Fitting a minibinder to thymidylate kinase

The starting design is a 71-residue minibinder that lays a four-stranded sheet across a mostly helical face of thymidylate kinase from Pseudomonadota.

Target sequence: MRRGLFISLEGGEGAGKSTQLKRLADRLKPRGEVVVTREPGGSPGAEAIRALLVTGAVDRWSPISETLLMYAARRDHIERTIEPALARGAIVLCDRFFDSTRAYQGAGGSAPAALIAALERDVVGDVRPDLTLILDMPVETGLARAAARGEGEARFEAKGLAFHQRLRAAFLAIAEAEPARCVLIDADAGIDEVEARIWRAVEARLA

Starting binder: RRRRLRVVRRIRLRARGERYGDVILVALVYDDGSVSVAFAYRENGDPYFEFFEFEADDDEDLLAALEELLR

Folding the sequences together gives this model.
Amino acid sequence: MRRGLFISLEGGEGAGKSTQLKRLADRLKPRGEVVVTREPGGSPGAEAIRALLVTGAVDRWSPISETLLMYAARRDHIERTIEPALARGAIVLCDRFFDSTRAYQGAGGSAPAALIAALERDVVGDVRPDLTLILDMPVETGLARAAARGEGEARFEAKGLAFHQRLRAAFLAIAEAEPARCVLIDADAGIDEVEARIWRAVEARLA
Amino acid sequence: RRRRLRVVRRIRLRARGERYGDVILVALVYDDGSVSVAFAYRENGDPYFEFFEFEADDDEDLLAALEELLR
């Protein structure tokens, strides 16, 4: 059985990732099994950890503790959901993965770069996205959209404007640094236009 | 809007410096003069990301700050 394709979507708050994941999943269904999942979360253990991460006061966790919790959830998610799906040939669509920790905990929270690099090397290992779609949007626009939707990452949405500026710069740098894996998507457009931009990037990888 | 944080410049650079070796740098310059910088380098094949913030009053301040980061 041929290994499946692992696609992650990344970006700041309000970039439209969940909407675009649903549309992409619908487009991919004729090709075979599609697993739609998210981080932190996507397995029973990881969902329990998600509750600790996305709720409470903005300073609930130190940057190091937050990073370790993200990676505990991520490892459980890999073992229980992502790796088994890929092994059976499914396409995995994941709302956030390790690039989000680079941005949120690294850029936003000042977690040490060496810690994050070590966790990527030793905890993620070889189970990495084949394609990462980085949805870029002006910070103010994204926060307004996220507030209107109430999508359940309230602790991170509340972290103030400077935090979200750091996230945006981080995602842009990730896209620039890893162009073989990452495609930057201008998400400051209508839903149909963004979907078309995403499909062009995904279609190129399916060839 | 007085505290609008609209990006007025995006800077993308590839450089080689003494401190980090080969570096990719992205800077976002906002209309209030604030600057968010992310840069990436590799050590033993592993990617590292470092992040900085500062204020720049003009292009000379901006260039000097970026040059210092790239040393």
């Amino acid at each position: 059985m041929r290994r499946g394709l692992f696609i992650s979507l990344e970006g700041g708050e309000g970039a439209g990732k969940s909407t675009q994941l649903k549309r992409l999943a619908d487009r991919l269904k004729p090709r075979g099994e599609v697993v739609v999942t998210r981080e932190p979360g996507g397995s029973p253990g990881a969902e329990a950890i998600r509750a600790l991460l996305v709720t409470g006061a903005v300073d609930r966790w130190s940057p190091i503790s937050e990073t370790l919790l993200m990676y505990a959830a991520r490892r459980d998610h890999i073992e229980r959901t992502i790796e088994p799906a890929l092994a059976r040939g499914a396409i995995v669509l994941c709302d956030r993965f390790f690039d989000s920790t680079r941005a949120y905990q690294g850029a936003g929270g000042s977690a040490p770069a060496a810690l994050i690099a070590a966790l990527e090397r030793d905890v993620v290992g070889d189970v990495r996205p084949d394609l990462t779609l980085i949805l870029d949007m002006p910070v103010e626009t994204g926060l307004a959209r996220a507030a209107a939707r109430g999508e359940g990452e309230a602790r991170f949405e509340a972290k103030g404007l400077a935090f979200h500026q750091r996230l945006r710069a981080a995602f842009l740098a990730i896209a620039e640094a890893e162009p073989a894996r990452c495609v930057l998507i201008d998400a400051d457009a209508g839903i149909d236009e963004v979907e078309a931009r995403i499909w062009r990037a995904v279609e190129a990888r399916l060839a | 809007r007085r505290r609008r944080l609209r990006v007025v410049r995006r800077i993308r650079l590839r450089a080689r410096g003494e401190r980090y070796g080969d570096v990719i740098l992205v800077a976002l310059v906002y209309d209030d003069g604030s600057v968010s910088v992310a840069f990436a380098y590799r050590e033993n094949g592993d990617p590292y990301f470092e992040f900085f913030e500062f204020e720049a009053d003009d292009d000379e301040d901006l260039l000097a700050a970026l040059e210092e980061l790239l040393r």

In the middle of the sheet, binder residues Ile24, Val26, Leu28 and Ala38 cover the target helix from Arg168 to Ala177. Beside them, the binder's fourth strand presents three aromatic rings, Tyr48, Phe49 and Phe51. Binder Leu5 and Tyr30 meet target Gln165 at one end, and salt bridges dot the rim.

All structures here are predictions, and every effect on binding is computed from them rather than measured. Each candidate makes its swaps in the best design so far, which at first is the starting binder.

Problem. Binder Arg10 pairs with target Asp136 but lies near the like charge of target Arg168. Binder Phe49 rests on the target's Arg102, Ile174 and Ala177. What happens with leucine in place of both Arg10 and Phe49?

Solution. Predicted affinity is essentially unchanged, and the starting design stays. Leu10 only grazes target Leu172, while Leu49 meets the target's Arg102, Ala170 and Ile174. Removing an attraction and a repulsion together may roughly cancel, and leucine seems a passable substitute for the ring.

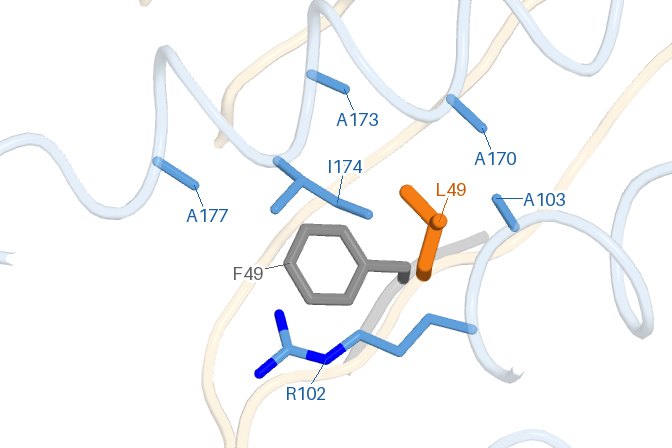
Leucine in place of Phe49, with the old side chain gray, the new one orange, and target residues including Arg102, Ala170 and Ile174 blue. Dashes in these pictures mark polar contacts in a single prediction; the text counts only contacts that most of the models share.

Problem. Binder Asp46 forms a salt bridge with target Arg121. How does the design fare with asparagine in place of Asp46, plus methionine in place of Phe49 on the target's Ile174 patch?

Solution. It underperforms in silico by a wide margin. Met49 still covers much of the patch, but neutral Asn46 hardly reaches target Arg121, and binder Arg42 loses its bridge to target Glu178. Lost charge pairing is a plausible cause, though neither swap is tested alone.

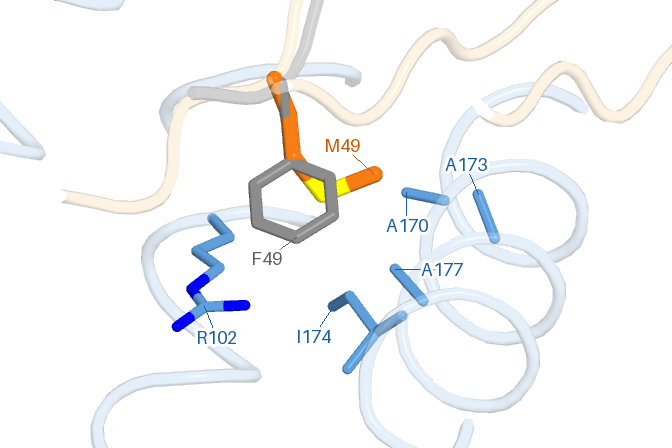
Methionine in place of Phe49, among target Arg102, Ala170, Ala173 and Ile174.

Problem. Binder Tyr30 leans on target Gln165, and binder Ser36 skims the target's Gln165, Arg166 and Ala169. What about histidine in place of Tyr30 and threonine in place of Ser36?

Solution. Predicted affinity increases, and both swaps carry forward. His30 hydrogen-bonds to target Gln165, Thr36 settles against target Arg166, and binder Arg6 gains a salt bridge to target Glu140. A compact polar ring probably suits the glutamine's amide, while threonine's extra methyl may fill a small gap.

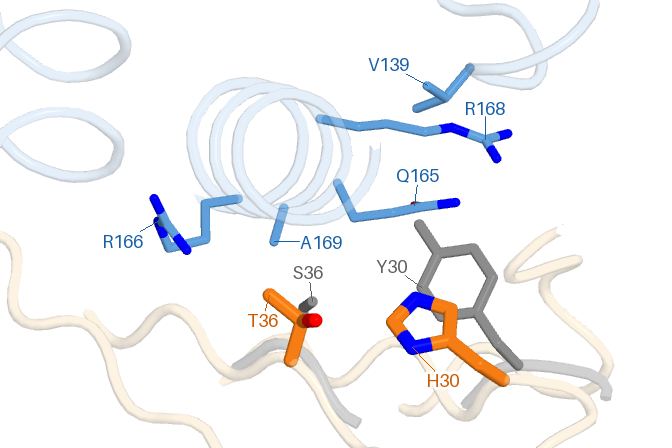
Histidine in place of Tyr30 and threonine in place of Ser36, near target Gln165, Arg166 and Ala169.

Problem. Binder Arg6 now pairs with target Glu140 from a loop, while binder Ala40 just brushes target Ala177. What follows from proline in place of Arg6 and lysine in place of Ala40?

Solution. Predicted affinity decreases sharply. Lys40 bridges to target Glu178, but Pro6 has no steady partner. Binder Leu5 loses target Leu161 and its backbone hydrogen bond to target Gln165, and binder Arg10 parts from target Asp136. Proline restricts the backbone and may pull the loop out of position.

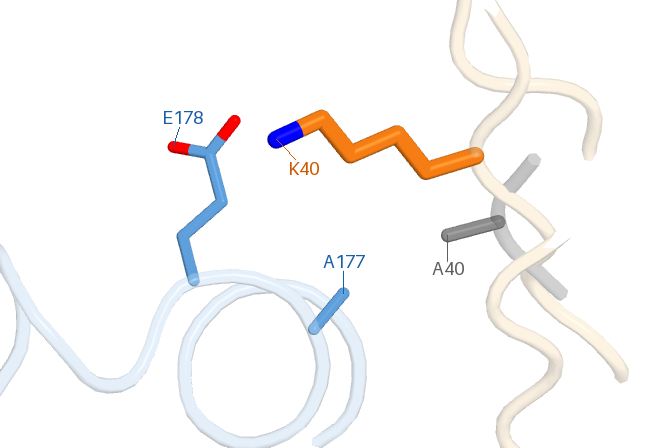
Lysine in place of Ala40, beside target Ala177 and Glu178.

Problem. Binder Phe51 lies over the target's Gly106, Ala107 and Ala170, and binder Glu53 pairs with target Arg166. What do tyrosine in place of Phe51 and aspartate in place of Glu53 do?

Solution. The candidate comes out about level in silico and is not kept. Tyr51 holds the same patch and adds a hydrogen bond to the backbone of target Arg102, while Asp53 retains the salt bridge. Binder Arg6 loses its bridge, but the essential chemistry, a ring and an acid, appears preserved.

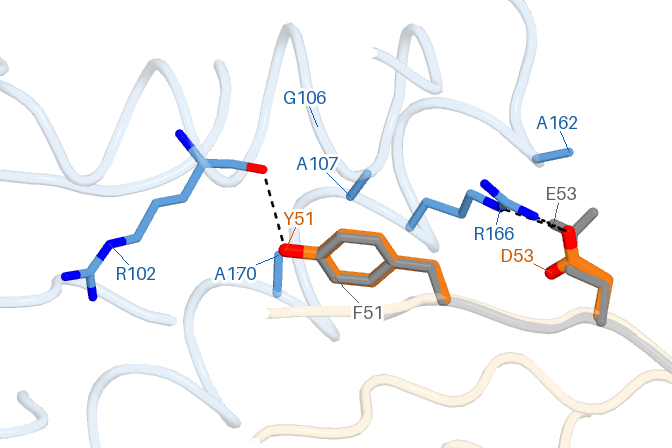
Tyrosine in place of Phe51 and aspartate in place of Glu53, with target Arg102, Gly106, Ala107 and Arg166.

Problem. Binder Arg3 lightly touches target Leu161, and binder Arg14 pairs with target Glu176. What should we expect from methionine in place of Arg3 and aspartate in place of Arg14?

Solution. A large decrease in predicted affinity follows. Neither new residue holds a contact, and binder Arg6 and Arg10 lose their salt bridges too. The likely trouble is charge reversal, which puts an acid where the target already presents one.

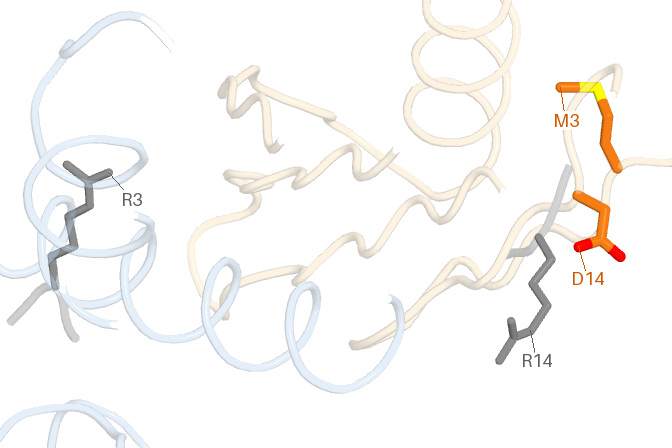
Methionine in place of Arg3 and aspartate in place of Arg14, with the old binder laid onto the new pose and no target residue near enough to draw.

Problem. Binder Leu28 sits against target Arg168 and Ala169, and binder His30 hydrogen-bonds to target Gln165. How do glutamine in place of Leu28 and asparagine in place of His30 compare?

Solution. They underperform heavily in silico. Gln28 hydrogen-bonds to the target backbone at Gln165 and Ala169, but Asn30 scarcely reaches that glutamine, and the bridges from binder Arg6 and Arg10 disappear. Burying an amide means stripping away its water, a cost the new bonds may not repay.

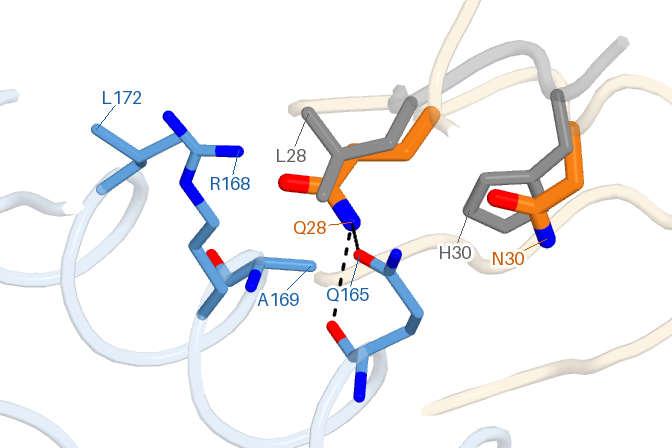
Glutamine in place of Leu28 and asparagine in place of His30, facing target Gln165, Arg168 and Ala169.

Problem. Binder Tyr48 covers the target's Ala113, Ala114 and Ala117, while binder Pro47 makes only glancing contacts, including one with target Glu178. What comes of leucine in place of Pro47 and proline in place of Tyr48?

Solution. Predicted affinity decreases. Leu47 reaches target Glu178, which loses its bridge to binder Arg42, and Pro48 covers only target Ala113. Proline offers less surface and lacks a backbone amide hydrogen, so it may both expose the patch and disturb the strand.

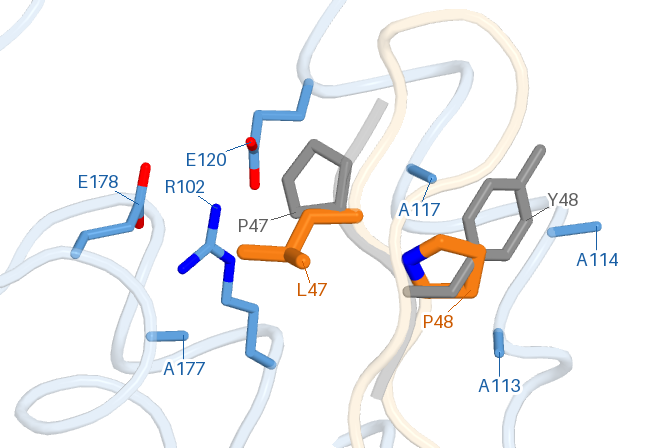
Leucine in place of Pro47 and proline in place of Tyr48, with target Ala113, Ala114, Ala117 and Glu178.

Problem. Binder Arg12 lies along target Glu176 in a salt bridge, and binder Ala40 grazes target Ala177. Where do histidine in place of Arg12 and arginine in place of Ala40 leave us?

Solution. The candidate greatly underperforms the best design so far in silico. His12, shorter and mostly neutral, makes no bridge. Arg40 takes up target Ala177, while binder Phe49 loses that contact and binder Arg6 and Arg42 lose their bridges. Both the missing charge and crowding at position 40 could contribute.

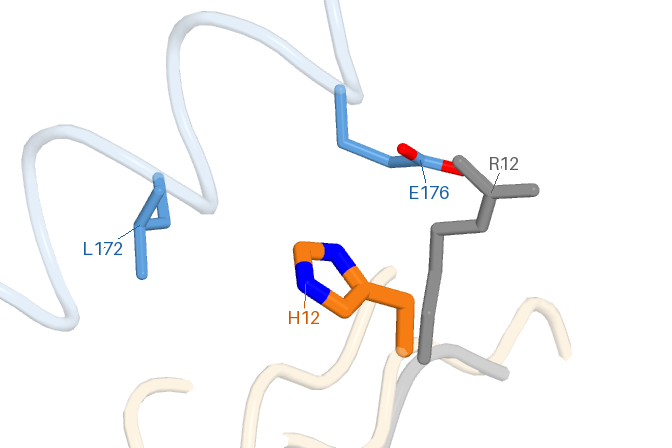
Histidine in place of Arg12, near target Leu172 and Glu176.

Problem. Binder Tyr48 spans the target's alanine patch, whereas binder Asp57 sits in a loop with no lasting target contact. What is the effect of leucine in place of Tyr48 and glutamate in place of Asp57?

Solution. Predicted affinity holds steady, and neither swap is adopted. Leu48 still covers target Ala113 and Ala117, suggesting that a nonpolar side chain suffices, and Glu57 stays unengaged. The bridges from binder Arg6 and Arg42 vanish, so those two seem dispensable.

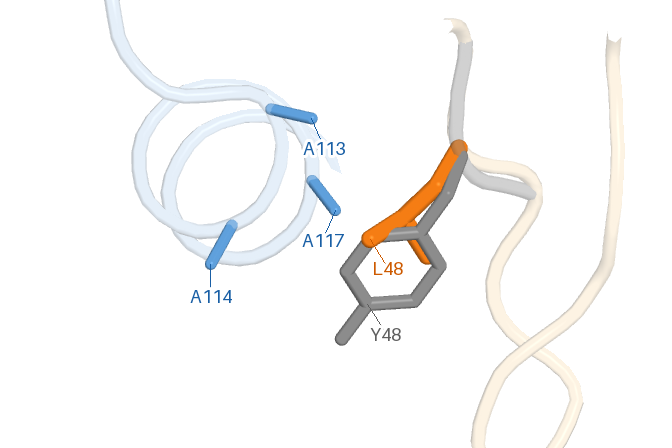
Leucine in place of Tyr48, over target Ala113, Ala114 and Ala117.

Problem. Binder Ala38 faces target Ala169, and binder Arg10 touches target Leu172 while pairing with target Asp136. What happens with glutamine in place of Arg10 and methionine in place of Ala38?

Solution. Predicted affinity decreases steeply. Gln10 gives up the bridge, while Met38 spreads over the target's Ala107, Ala169, Ala170 and Ala173. Since an earlier candidate tolerates losing Arg10, suspicion falls on methionine, whose bulk may prop the sheet away from the helix despite the added contacts.

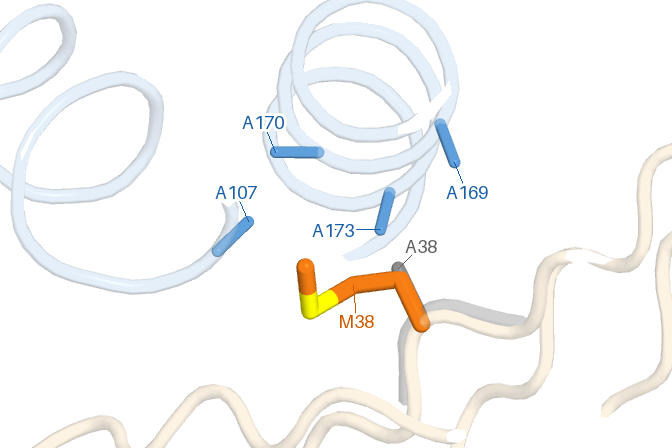
Methionine in place of Ala38, among target Ala107, Ala169, Ala170 and Ala173.

Problem. Binder Arg4 rests against target Glu140, and binder Ile24 against target Glu176 and Ala177. How does a candidate do with glutamate in place of Arg4 and phenylalanine in place of Ile24?

Solution. It underperforms in silico. Glu4 leaves target Glu140, perhaps repelled by the like charge. Phe24 gains no new partner, and binder Phe49 loses target Ala177, which may reflect crowding by the added ring.

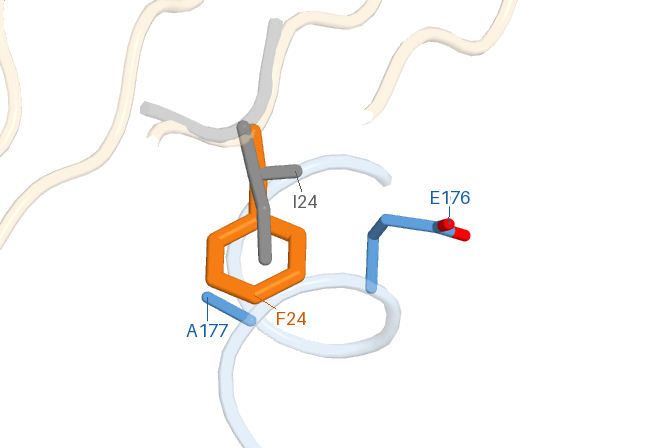
Phenylalanine in place of Ile24, against target Glu176 and Ala177.

Problem. Binder Leu5 contacts target Leu161 and Gln165, with a backbone hydrogen bond to the latter. Binder Val7 skims target Gln165 and Arg168. What about methionine in place of Leu5 and threonine in place of Val7?

Solution. This candidate outperforms the best design so far in silico and replaces it. Met5 keeps leucine's contacts and adds target Ala162, Thr7 hydrogen-bonds to target Gln165, and binder Thr36 now touches that glutamine too. Methionine's flexible reach and threonine's hydroxyl, on a valine-sized frame, may both help.

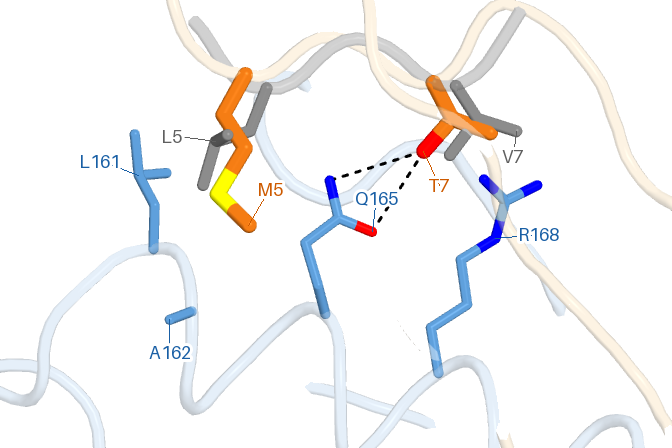
Methionine in place of Leu5 and threonine in place of Val7, with target Leu161, Ala162, Gln165 and Arg168.

Problem. Binder Arg42 pairs with target Glu178, and binder Glu53 with target Arg166. What results from lysine in place of Arg42 and leucine in place of Glu53?

Solution. Predicted affinity decreases, and neither new side chain finds a stable partner. Because the Arg42 bridge has gone before without evident cost, losing the acid opposite target Arg166 is the likelier cause.

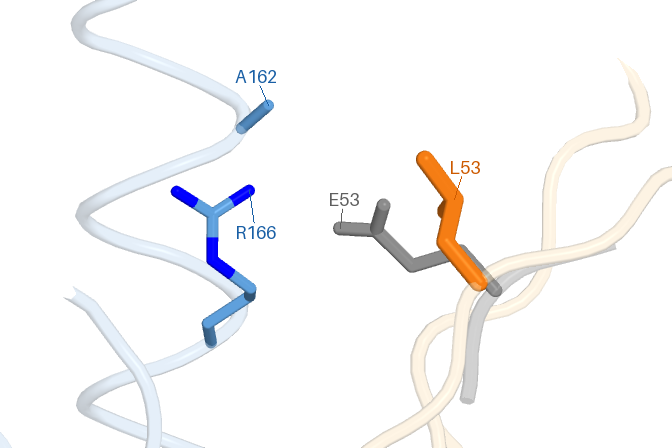
Leucine in place of Glu53, near target Ala162 and Arg166.

Problem. Binder Tyr48 covers the alanines around target Ala114, and binder Phe49 meets the target's Arg102, Ile174 and Ala177. What do leucine in place of Tyr48 and tyrosine in place of Phe49 bring?

Solution. The result is roughly a tie in silico, so the best design so far stands. Tyr49 hydrogen-bonds to target Arg102 and Glu178, but Leu48 misses target Ala114 and binder Arg42 loses its bridge. The gains and losses may be small, or may offset each other.

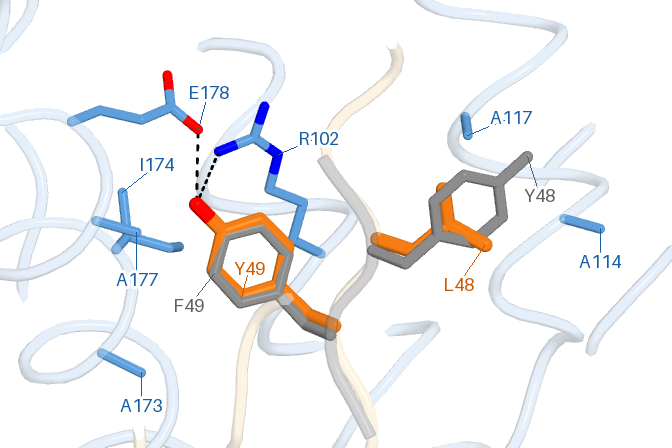
Leucine in place of Tyr48 and tyrosine in place of Phe49, with target Arg102, Ala117, Ile174 and Glu178.

Problem. Binder Met5 engages the target's Leu161, Ala162 and Gln165, while binder Glu53 holds target Arg166. How do isoleucine in place of Met5 and alanine in place of Glu53 fare?

Solution. Together they underperform in silico. Ile5 retains only target Leu161 and loses the backbone hydrogen bond, and Ala53 makes no steady contact. Isoleucine's branch near the backbone may suit this loop poorly, and the missing acid probably costs something as well.

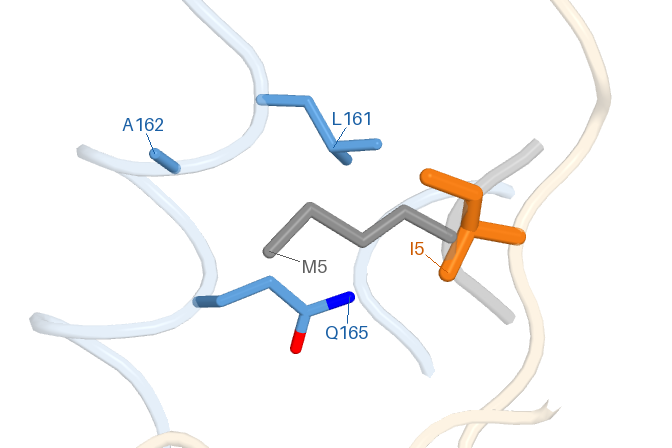
Isoleucine in place of Met5, beside target Leu161, Ala162 and Gln165.

The best design overall carries methionine in place of Leu5, threonine in place of Val7, histidine in place of Tyr30 and threonine in place of Ser36. It far outperforms the start in silico, and its interface is predicted with confidence. In this model binder His30 rests against target Gln165 without the earlier hydrogen bond.

Final binder: RRRRMRTVRRIRLRARGERYGDVILVALVHDDGSVTVAFAYRENGDPYFEFFEFEADDDEDLLAALEELLR

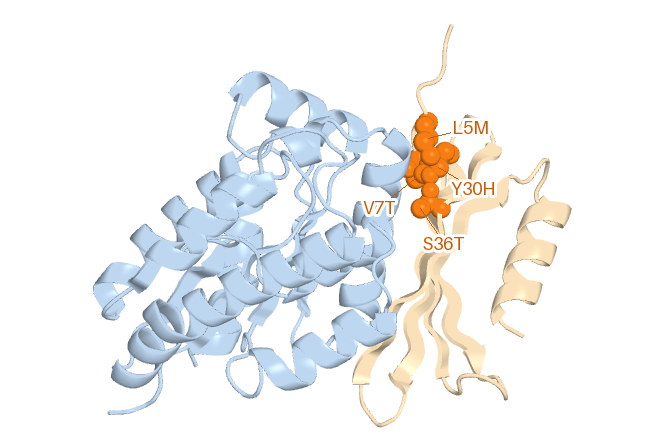
The whole final complex, with the target pale blue, the binder pale orange, and side chains that differ from the start as orange spheres.

What, then, does this target want from a binder? The predictions favor a nonpolar center over its alanine-rich helices: aliphatic side chains at binder positions 24, 26 and 28, small ones at 38 and 40, and rings at 48, 49 and 51, with leucine tolerated at 48 or 49. Both gains, each from a pair of swaps, gather around target Gln165, where the models favor flexible Met5 and compact, polar Thr7, His30 and Thr36 on the binder.

At the rim, the predictions favor binder arginines at 12 and 14 facing target Glu176, and binder acids at 46 and 53 facing target Arg121 and Arg166. The bridges from binder Arg6, Arg10 and Arg42 appear more negotiable. With the caution that every swap comes paired with another, the predictions argue against proline at 6 or 48, bulk at 24, 38 or 40, a polar side chain at 28, and binder acids near the target's glutamates. An extra contact seldom raises predicted affinity if it comes at the expense of the fit already there.